Student: The target is a DUF1667 domain-containing protein from Thermotogota.

Target sequence: MKGHITCVLCPLGCRISISEKNGEYKIEGNRCPRGKQYAIDELVSPKRVLTTNVKVVDGELELVSVKTSRPINKDIIINKMKEIKRVAVKAPVKVGDVIVEDLDGKGTALIATRNVRKRSE

Starting minibinder: GDPDEALYADPDDYAIFVVRQYYDYQKYGGGPREAREILREARRVLPRVKDPTIRKALERAIRDLQ

Structure prediction before any mutation:
């Protein structure tokens, strides 16, 4: 497996490549340990879209279905589930509404996937 | 174990999953088999749910499906 990425952690903009050999990853082009980890996180770490529900205030339904705007690293999902359980959004909620603007520090939003109308009135 | 399995060890997290299945059932339609499975799981987890908002969502699912 091969891949490359430009590191955005500092102005140097290192062009980092990653390859797999003998079950291990070889990272080249980083000038610091942070660039190496950045490339691993972006190109290799297992990821999935997180789908869950968020509490709704004054809604016809008590929860609203949400998803992450892109796949996130699997190893942070349990902690993010805990954070999301503490979030509440006021009805009405529309599909596409941004519930959390940056869930993972990398610009990944939490987005509503269902409409929830305001309860009564 | 598998990270996906660990997500549901907390009863409140499992309840959120069951409510999601009920919302999908409402939105996309389903047969009596799906309804019975959702109802069974909702009834089973309800006594262990701590969060009152999640409990209300499960109670709504049970009311609708029974």
């Amino acid at each position: 497996m091969k891949g490359h990425i430009t590191c955005v952690l500092c102005p140097l903009g290192c062009r980092i490549s990653i390859s797999e050999k003998n079950g291990e990853y070889k990272i080249e082009g980083n000038r610091c340990p942070r660039g190496k980890q950045y490339a691993i996180d972006e190109l290799v770490s297992p990821k999935r879209v997180l789908t869950t529900n968020v509490k709704v205030v004054d809604g016809e339904l008590e929860l609203v279905s949400v998803k992450t705007s892109r796949p996130i690293n699997k190893d942070i999902i349990i902690n993010k589930m805990k954070e999301i359980k503490r979030v509440a959004v006021k009805a009405p909620v529309k599909v596409g509404d941004v519930i959390v603007e940056d869930l993972d520090g990398k610009g990944t939003a939490l987005i509503a996937t269902r409409n929830v109308r305001k309860r009564s009135e | 174990g598998d990270p996906d399995e660990a997500l549901y060890a907390d009863p409140d997290d499992y309840a959120i999953f069951v409510v999601r299945q009920y919302y999908d059932y409402q939105k996309y339609g389903g047969g009596p088999r799906e309804a019975r499975e959702i109802l069974r799981e909702a009834r089973r987890v309800l006594p262990r749910v701590k969060d009152p908002t999640i409990r209300k969502a499960l109670e709504r699912a049970i009311r609708d499906l029974q």

Tutor: Every structure and binding effect we discuss is predicted by computer rather than measured in a laboratory.

Student: Is predicted binding lower or higher after the binder substitutions Y23R/R60M?

Tutor: Much lower. Binder Y23 normally rests against target N53, L61, L63 and R114 and hydrogen-bonds to the L63 backbone, while binder R60 forms a salt bridge with target E62. The variant cannot be placed reliably, perhaps because both the aromatic ring and the charge pair are gone. The start remains the parent sequence, meaning the best design so far.

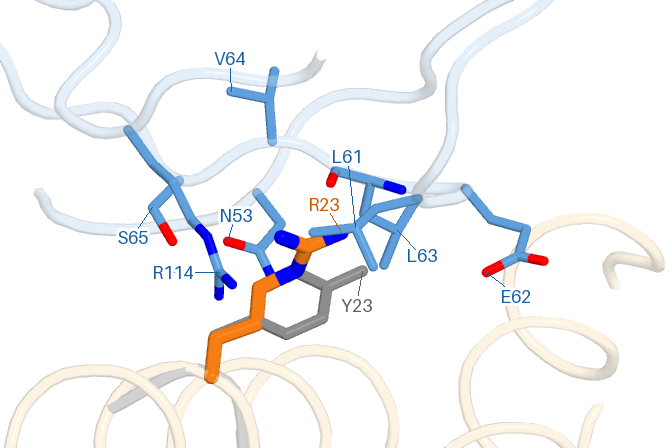
Y23R overlaid on the parent's pose near target N53, L61, L63 and R114, with the old side chain gray, the new one orange and target residues blue. The close-ups each come from a single predicted structure, whose polar contacts are dashed; the text counts only contacts that most of the models share.

Student: Does I16Q/V19A/A57S reduce the binder's affinity?

Tutor: Yes, predicted affinity falls sharply, and the docking becomes uncertain. In the parent, binder I16 touches target N53 and K85, and binder V19 and A57 meet target L63. Smaller or more polar side chains probably weaken this nonpolar packing.

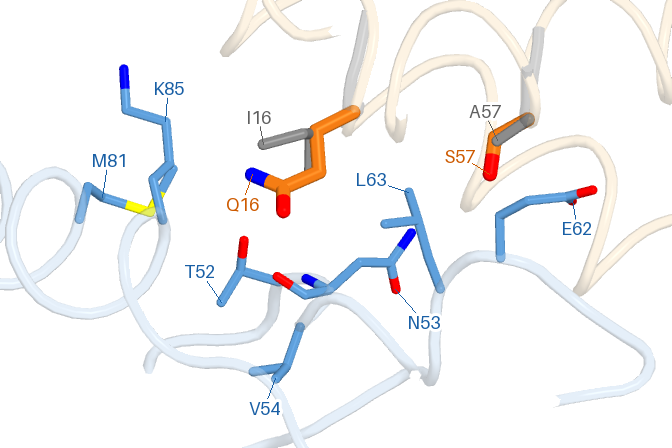
I16Q and A57S overlaid on the parent's pose near target N53, L63 and K85.

Student: Tell me whether P11A/V19L/Y23L binds better or worse than the parent sequence.

Tutor: Far worse, in the prediction, with no dependable binding position. Binder P11 has no stable contact to lose, but V19 and Y23 both lean on target L63. Leucine keeps those sites hydrophobic, so the altered shapes or the missing tyrosine hydroxyl may be responsible.

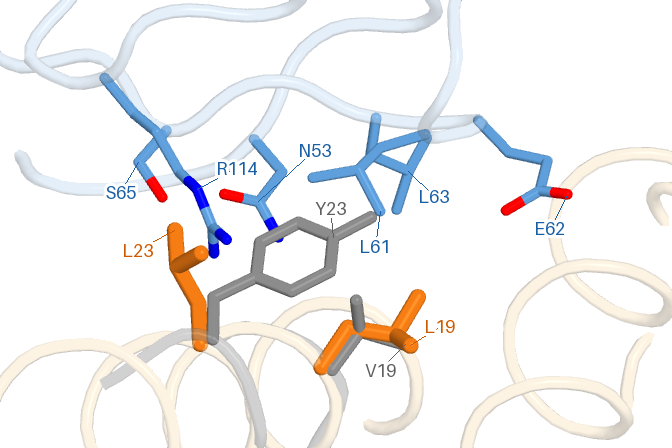
Y23L and V19L overlaid on the parent's pose near target L61, L63 and R114.

Student: What happens to binding in the V19L/T53R/R60P variant?

Tutor: It is predicted to drop steeply, leaving the new contacts unclear. Binder V19 normally touches target L63, and binder T53 lies against target K55 and E62. Arginine might repel that lysine, while proline removes binder R60's salt bridge and may distort the fourth helix.

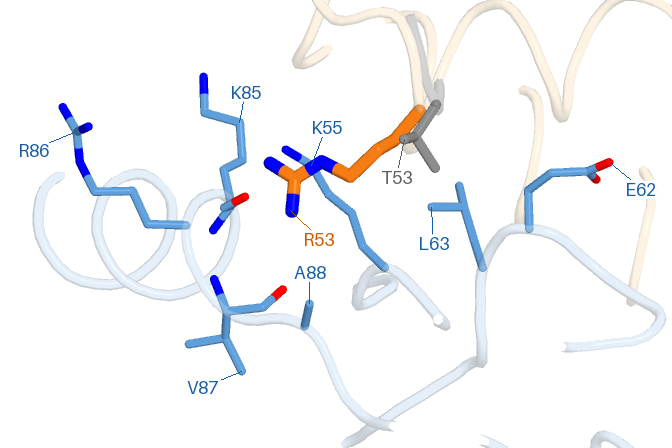
T53R overlaid on the parent's pose near target K55, E62 and L63.

Student: Is the E41D variant a stronger or weaker binder than the parent sequence?

Tutor: Neither; it is predicted to be about on par. This third-helix position has no lasting target contact with either acidic side chain. The substitution is not kept.

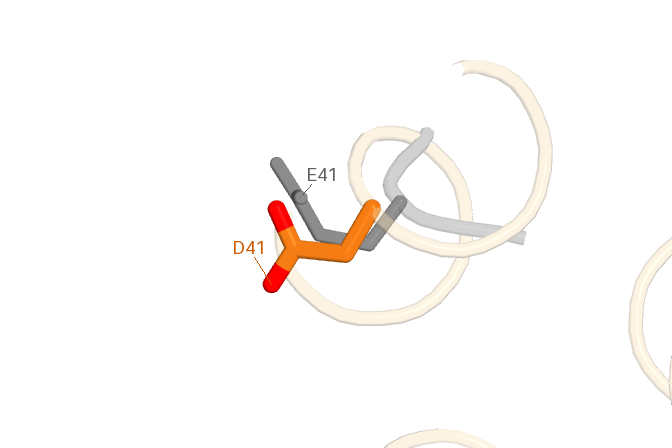
E41D, with no target residue close enough to draw.

Student: Is binding lower or higher after A6W/T53Y?

Tutor: Lower, as modelled. Tryptophan turns binder A6's glancing contact with target I78 into firmer packing, and tyrosine keeps the contacts with target K55 and E62. However, binder D4 loses its salt bridge to target R48, and binder L7 and I16 lose contact with target I77 and N53, respectively. The bulky rings may nudge other residues out of place.

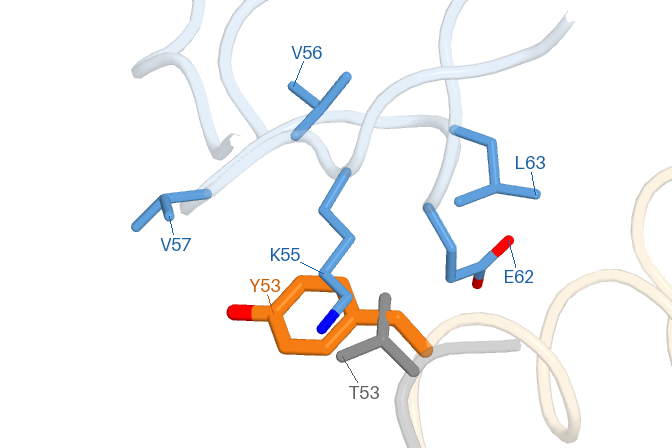
T53Y beside target K55, E62 and L63.

Student: Does D13Y/K56H/R60K reduce affinity?

Tutor: Yes, computed affinity decreases. Binder Y13 still touches target M81 and K85 and adds a hydrogen bond to the K82 backbone, but cannot form aspartate's salt bridge with K85. Binder H56 and K60 both stay on target E62. Elsewhere, binder L7 loses packing and binder K27 nears the like-charged target R114, so the cost may be spread out.

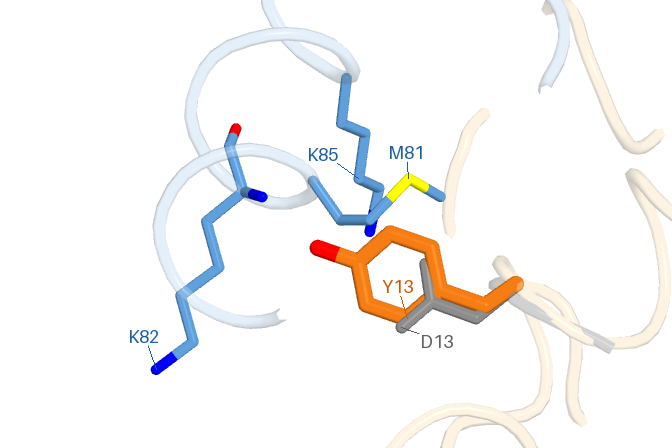
D13Y beside target M81, K82 and K85.

Student: Tell me whether L7P/I16L leaves binding better or worse.

Tutor: Neither; predicted binding looks about equal, so the parent sequence stays. Proline gives up binder L7's contacts with target I77, I78 and M81, and binder L16 touches target K85 but no longer N53. The contacts don't explain why those losses cost so little.

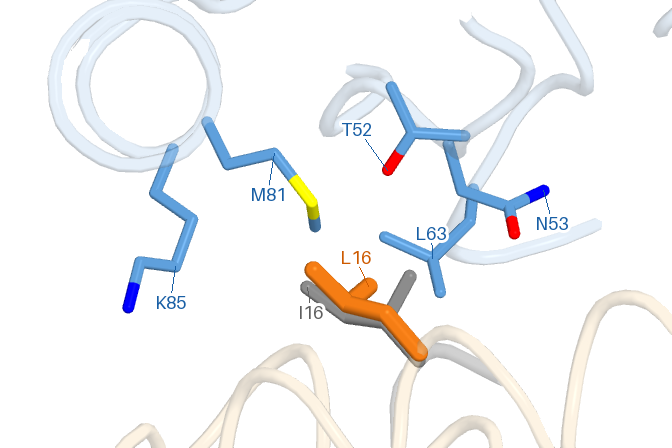
I16L near target N53, M81 and K85.

Student: What happens to binding with D51N?

Tutor: It is expected to fall a long way, and the binder no longer docks convincingly. Binder D51, in a loop, forms a salt bridge with target K55. Asparagine has nearly the same shape without the charge, which suggests that the charge is what matters.

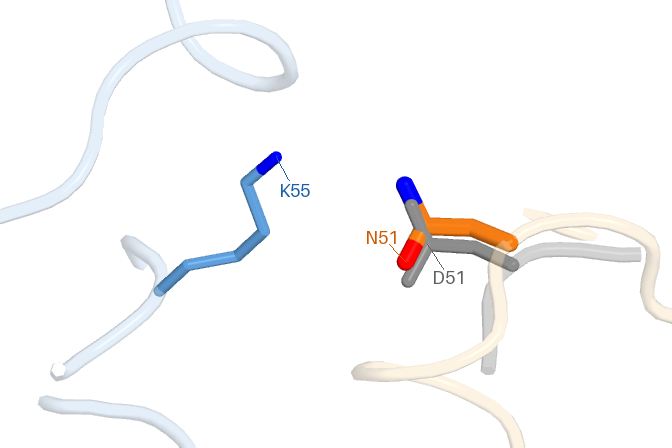
D51N with target K55.

Student: Is the D13N variant stronger or weaker than the parent sequence?

Tutor: Stronger, by prediction, and it becomes the parent sequence. This second-helix residue still touches target M81, while its salt bridge with target K85 becomes a hydrogen bond. Binder D10 already pairs with that lysine, so a neutral amide may be easier to bury beside the methionine than another charge.

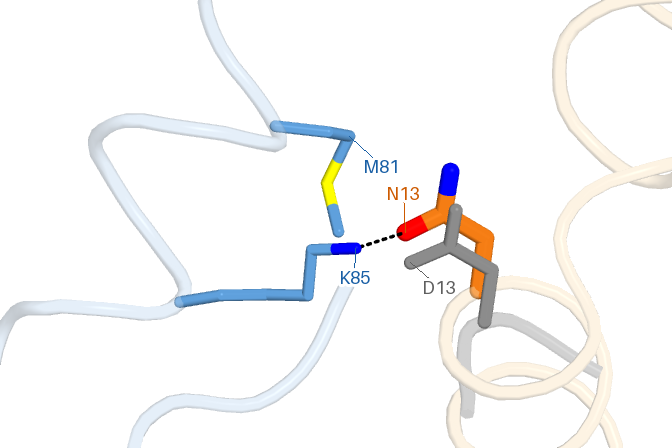
D13N beside target M81 and K85.

Student: From that parent, is binding lower or higher after D51Q/R60H?

Tutor: Much lower, as computed. Binder Q51 only grazes target K55 and K85, and binder H60 has no lasting contact, so the salt bridges to target K55 and E62 both disappear. The binder shifts, and its Y23 loses the hydrogen bond to the target L63 backbone. Those charge pairs may hold the binder in register.

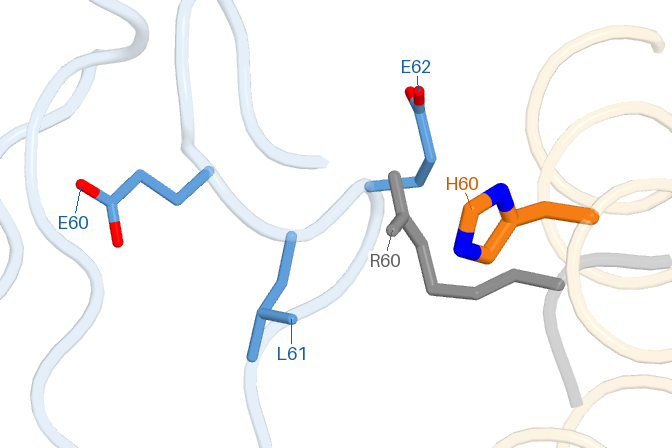
R60H near target E60, L61 and E62.

Student: Does D2P/K27Q/E34M reduce affinity?

Tutor: No, predicted affinity increases, and all three carry forward. Binder K27 only brushes target T113, whereas Q27 lies against target R114 and hydrogen-bonds to it. Binder position 2, previously free, now skims target E42, and position 34 stays out of contact. Removing like charges near target R114 and E42 could help, but this step cannot separate the contributions.

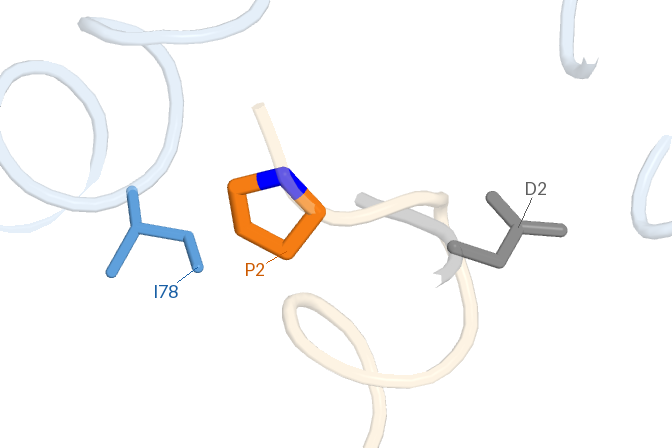
D2P near target I78, with the old binder overlaid on the new pose.

Student: Tell me whether Y23W/E37Y/K56M binds better or worse than this parent sequence.

Tutor: Far worse, according to the prediction. Binder W23 touches target L61 and R114 but loses tyrosine's packing and backbone hydrogen bond at L63, and binder Q27 lets go of target R114. Binder M56 retains contact with target E62, while binder position 37 remains uninvolved. A poor fit of the larger ring is plausible, though it is not tested alone.

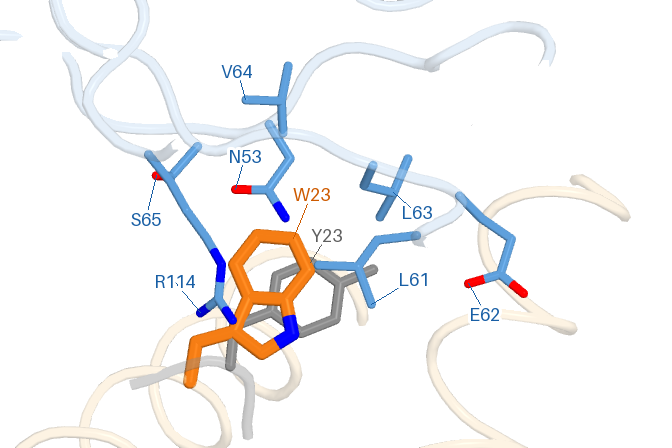
Y23W among target L61, L63 and R114.

Student: What happens to binding in the P3L/L7D/R20E variant?

Tutor: It is predicted to go down. Binder E20 replaces arginine's packing against target N53 with hydrogen bonds to N53 and S65 and a salt bridge to R114, but the binder shifts. Its L3, like the proline, finds no steady partner, and its D7 keeps only I78 of the target's I77, I78 and M81 patch. A charge on that greasy surface may outweigh the new bonds.

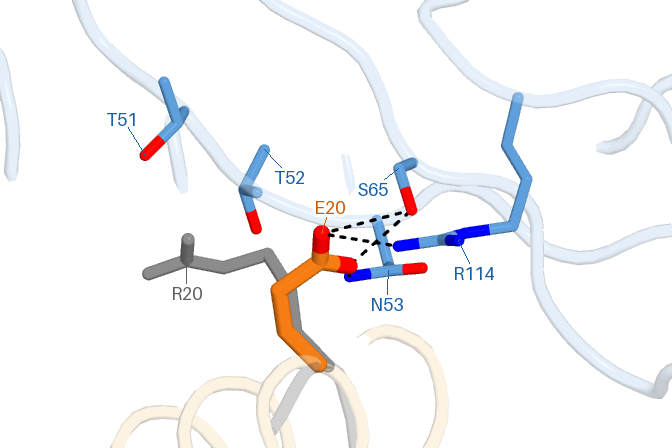
R20E near target N53, S65 and R114.

Student: Is the P3L/K56Y variant stronger or weaker than the parent sequence?

Tutor: Stronger, as modelled, so it becomes the new parent. Binder L3 now nestles against target R48, K74, I77 and I78, where proline makes no stable contact. Binder Y56 lies against target E62 as lysine does, and binder R20 and Y23 gain hydrogen bonds to target N53 and E62. Extra hydrophobic burial may help, although the previous step suggests that leucine's fit depends on the accompanying substitutions.

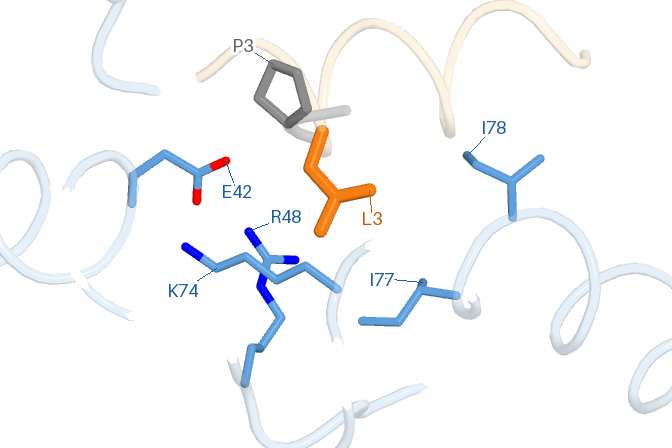
P3L among target R48, K74, I77 and I78.

Student: Is binding lower or higher after A57E?

Tutor: Much lower, in the prediction, so it is dropped. Both side chains touch target E62, but glutamate brings bulk and a like charge, which probably disturb the fit. Binder Y23 loses its hydrogen bond to the target E62 backbone, and binder L7 and N13 lose some packing.

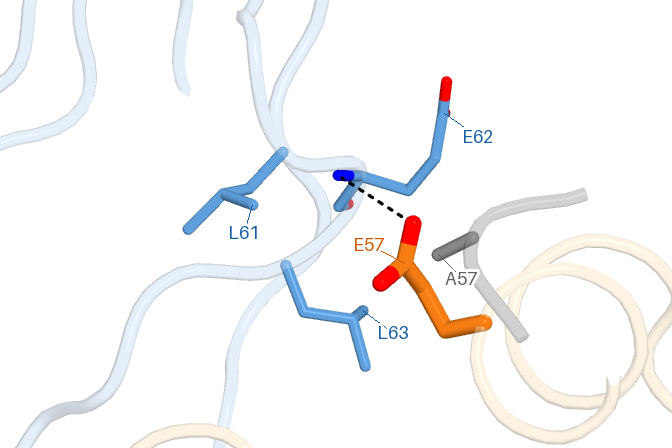
A57E beside target L61, E62 and L63.

Student: Which design is best overall?

Tutor: The one carrying D2P/P3L/D13N/K27Q/E34M/K56Y. It is predicted to bind far better than the start, with a confidently modelled interface.

Final sequence: GPLDEALYADPDNYAIFVVRQYYDYQQYGGGPRMAREILREARRVLPRVKDPTIRYALERAIRDLQ

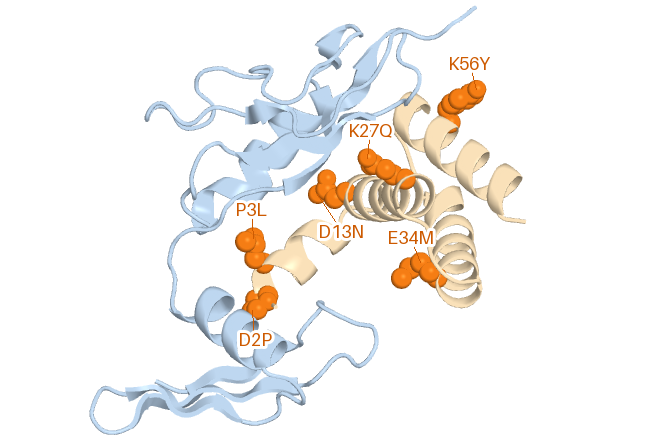
The final complex, with the target pale blue, the binder pale orange and side chains that differ from the start as orange spheres.

Student: What does this target want from a binder?

Tutor: The predictions favor tyrosine at binder position 23, covering target L61 and L63 and bonding to the nearby backbone, with binder I16, V19 and R20 making contacts along the same helix. They favor aspartate at binder 51 opposite target K55, a positive side chain at binder 60 opposite target E62, a small uncharged residue at binder 57, and a neutral amide at binder 13 beside target K85. Single substitutions support the preferences at 13, 51 and 57; the others rest on contacts and combined changes.

With that caution, they also favor glutamine at binder 27 facing target R114, tyrosine at binder 56 against target E62, and leucine at binder 3 on the target's I77 and I78 patch, where binder L7 seems more dispensable. They disfavor removing the charge at binder 51, putting an acid at 57, or replacing Y23, and they suggest that a new contact is seldom worth displacing those already in place.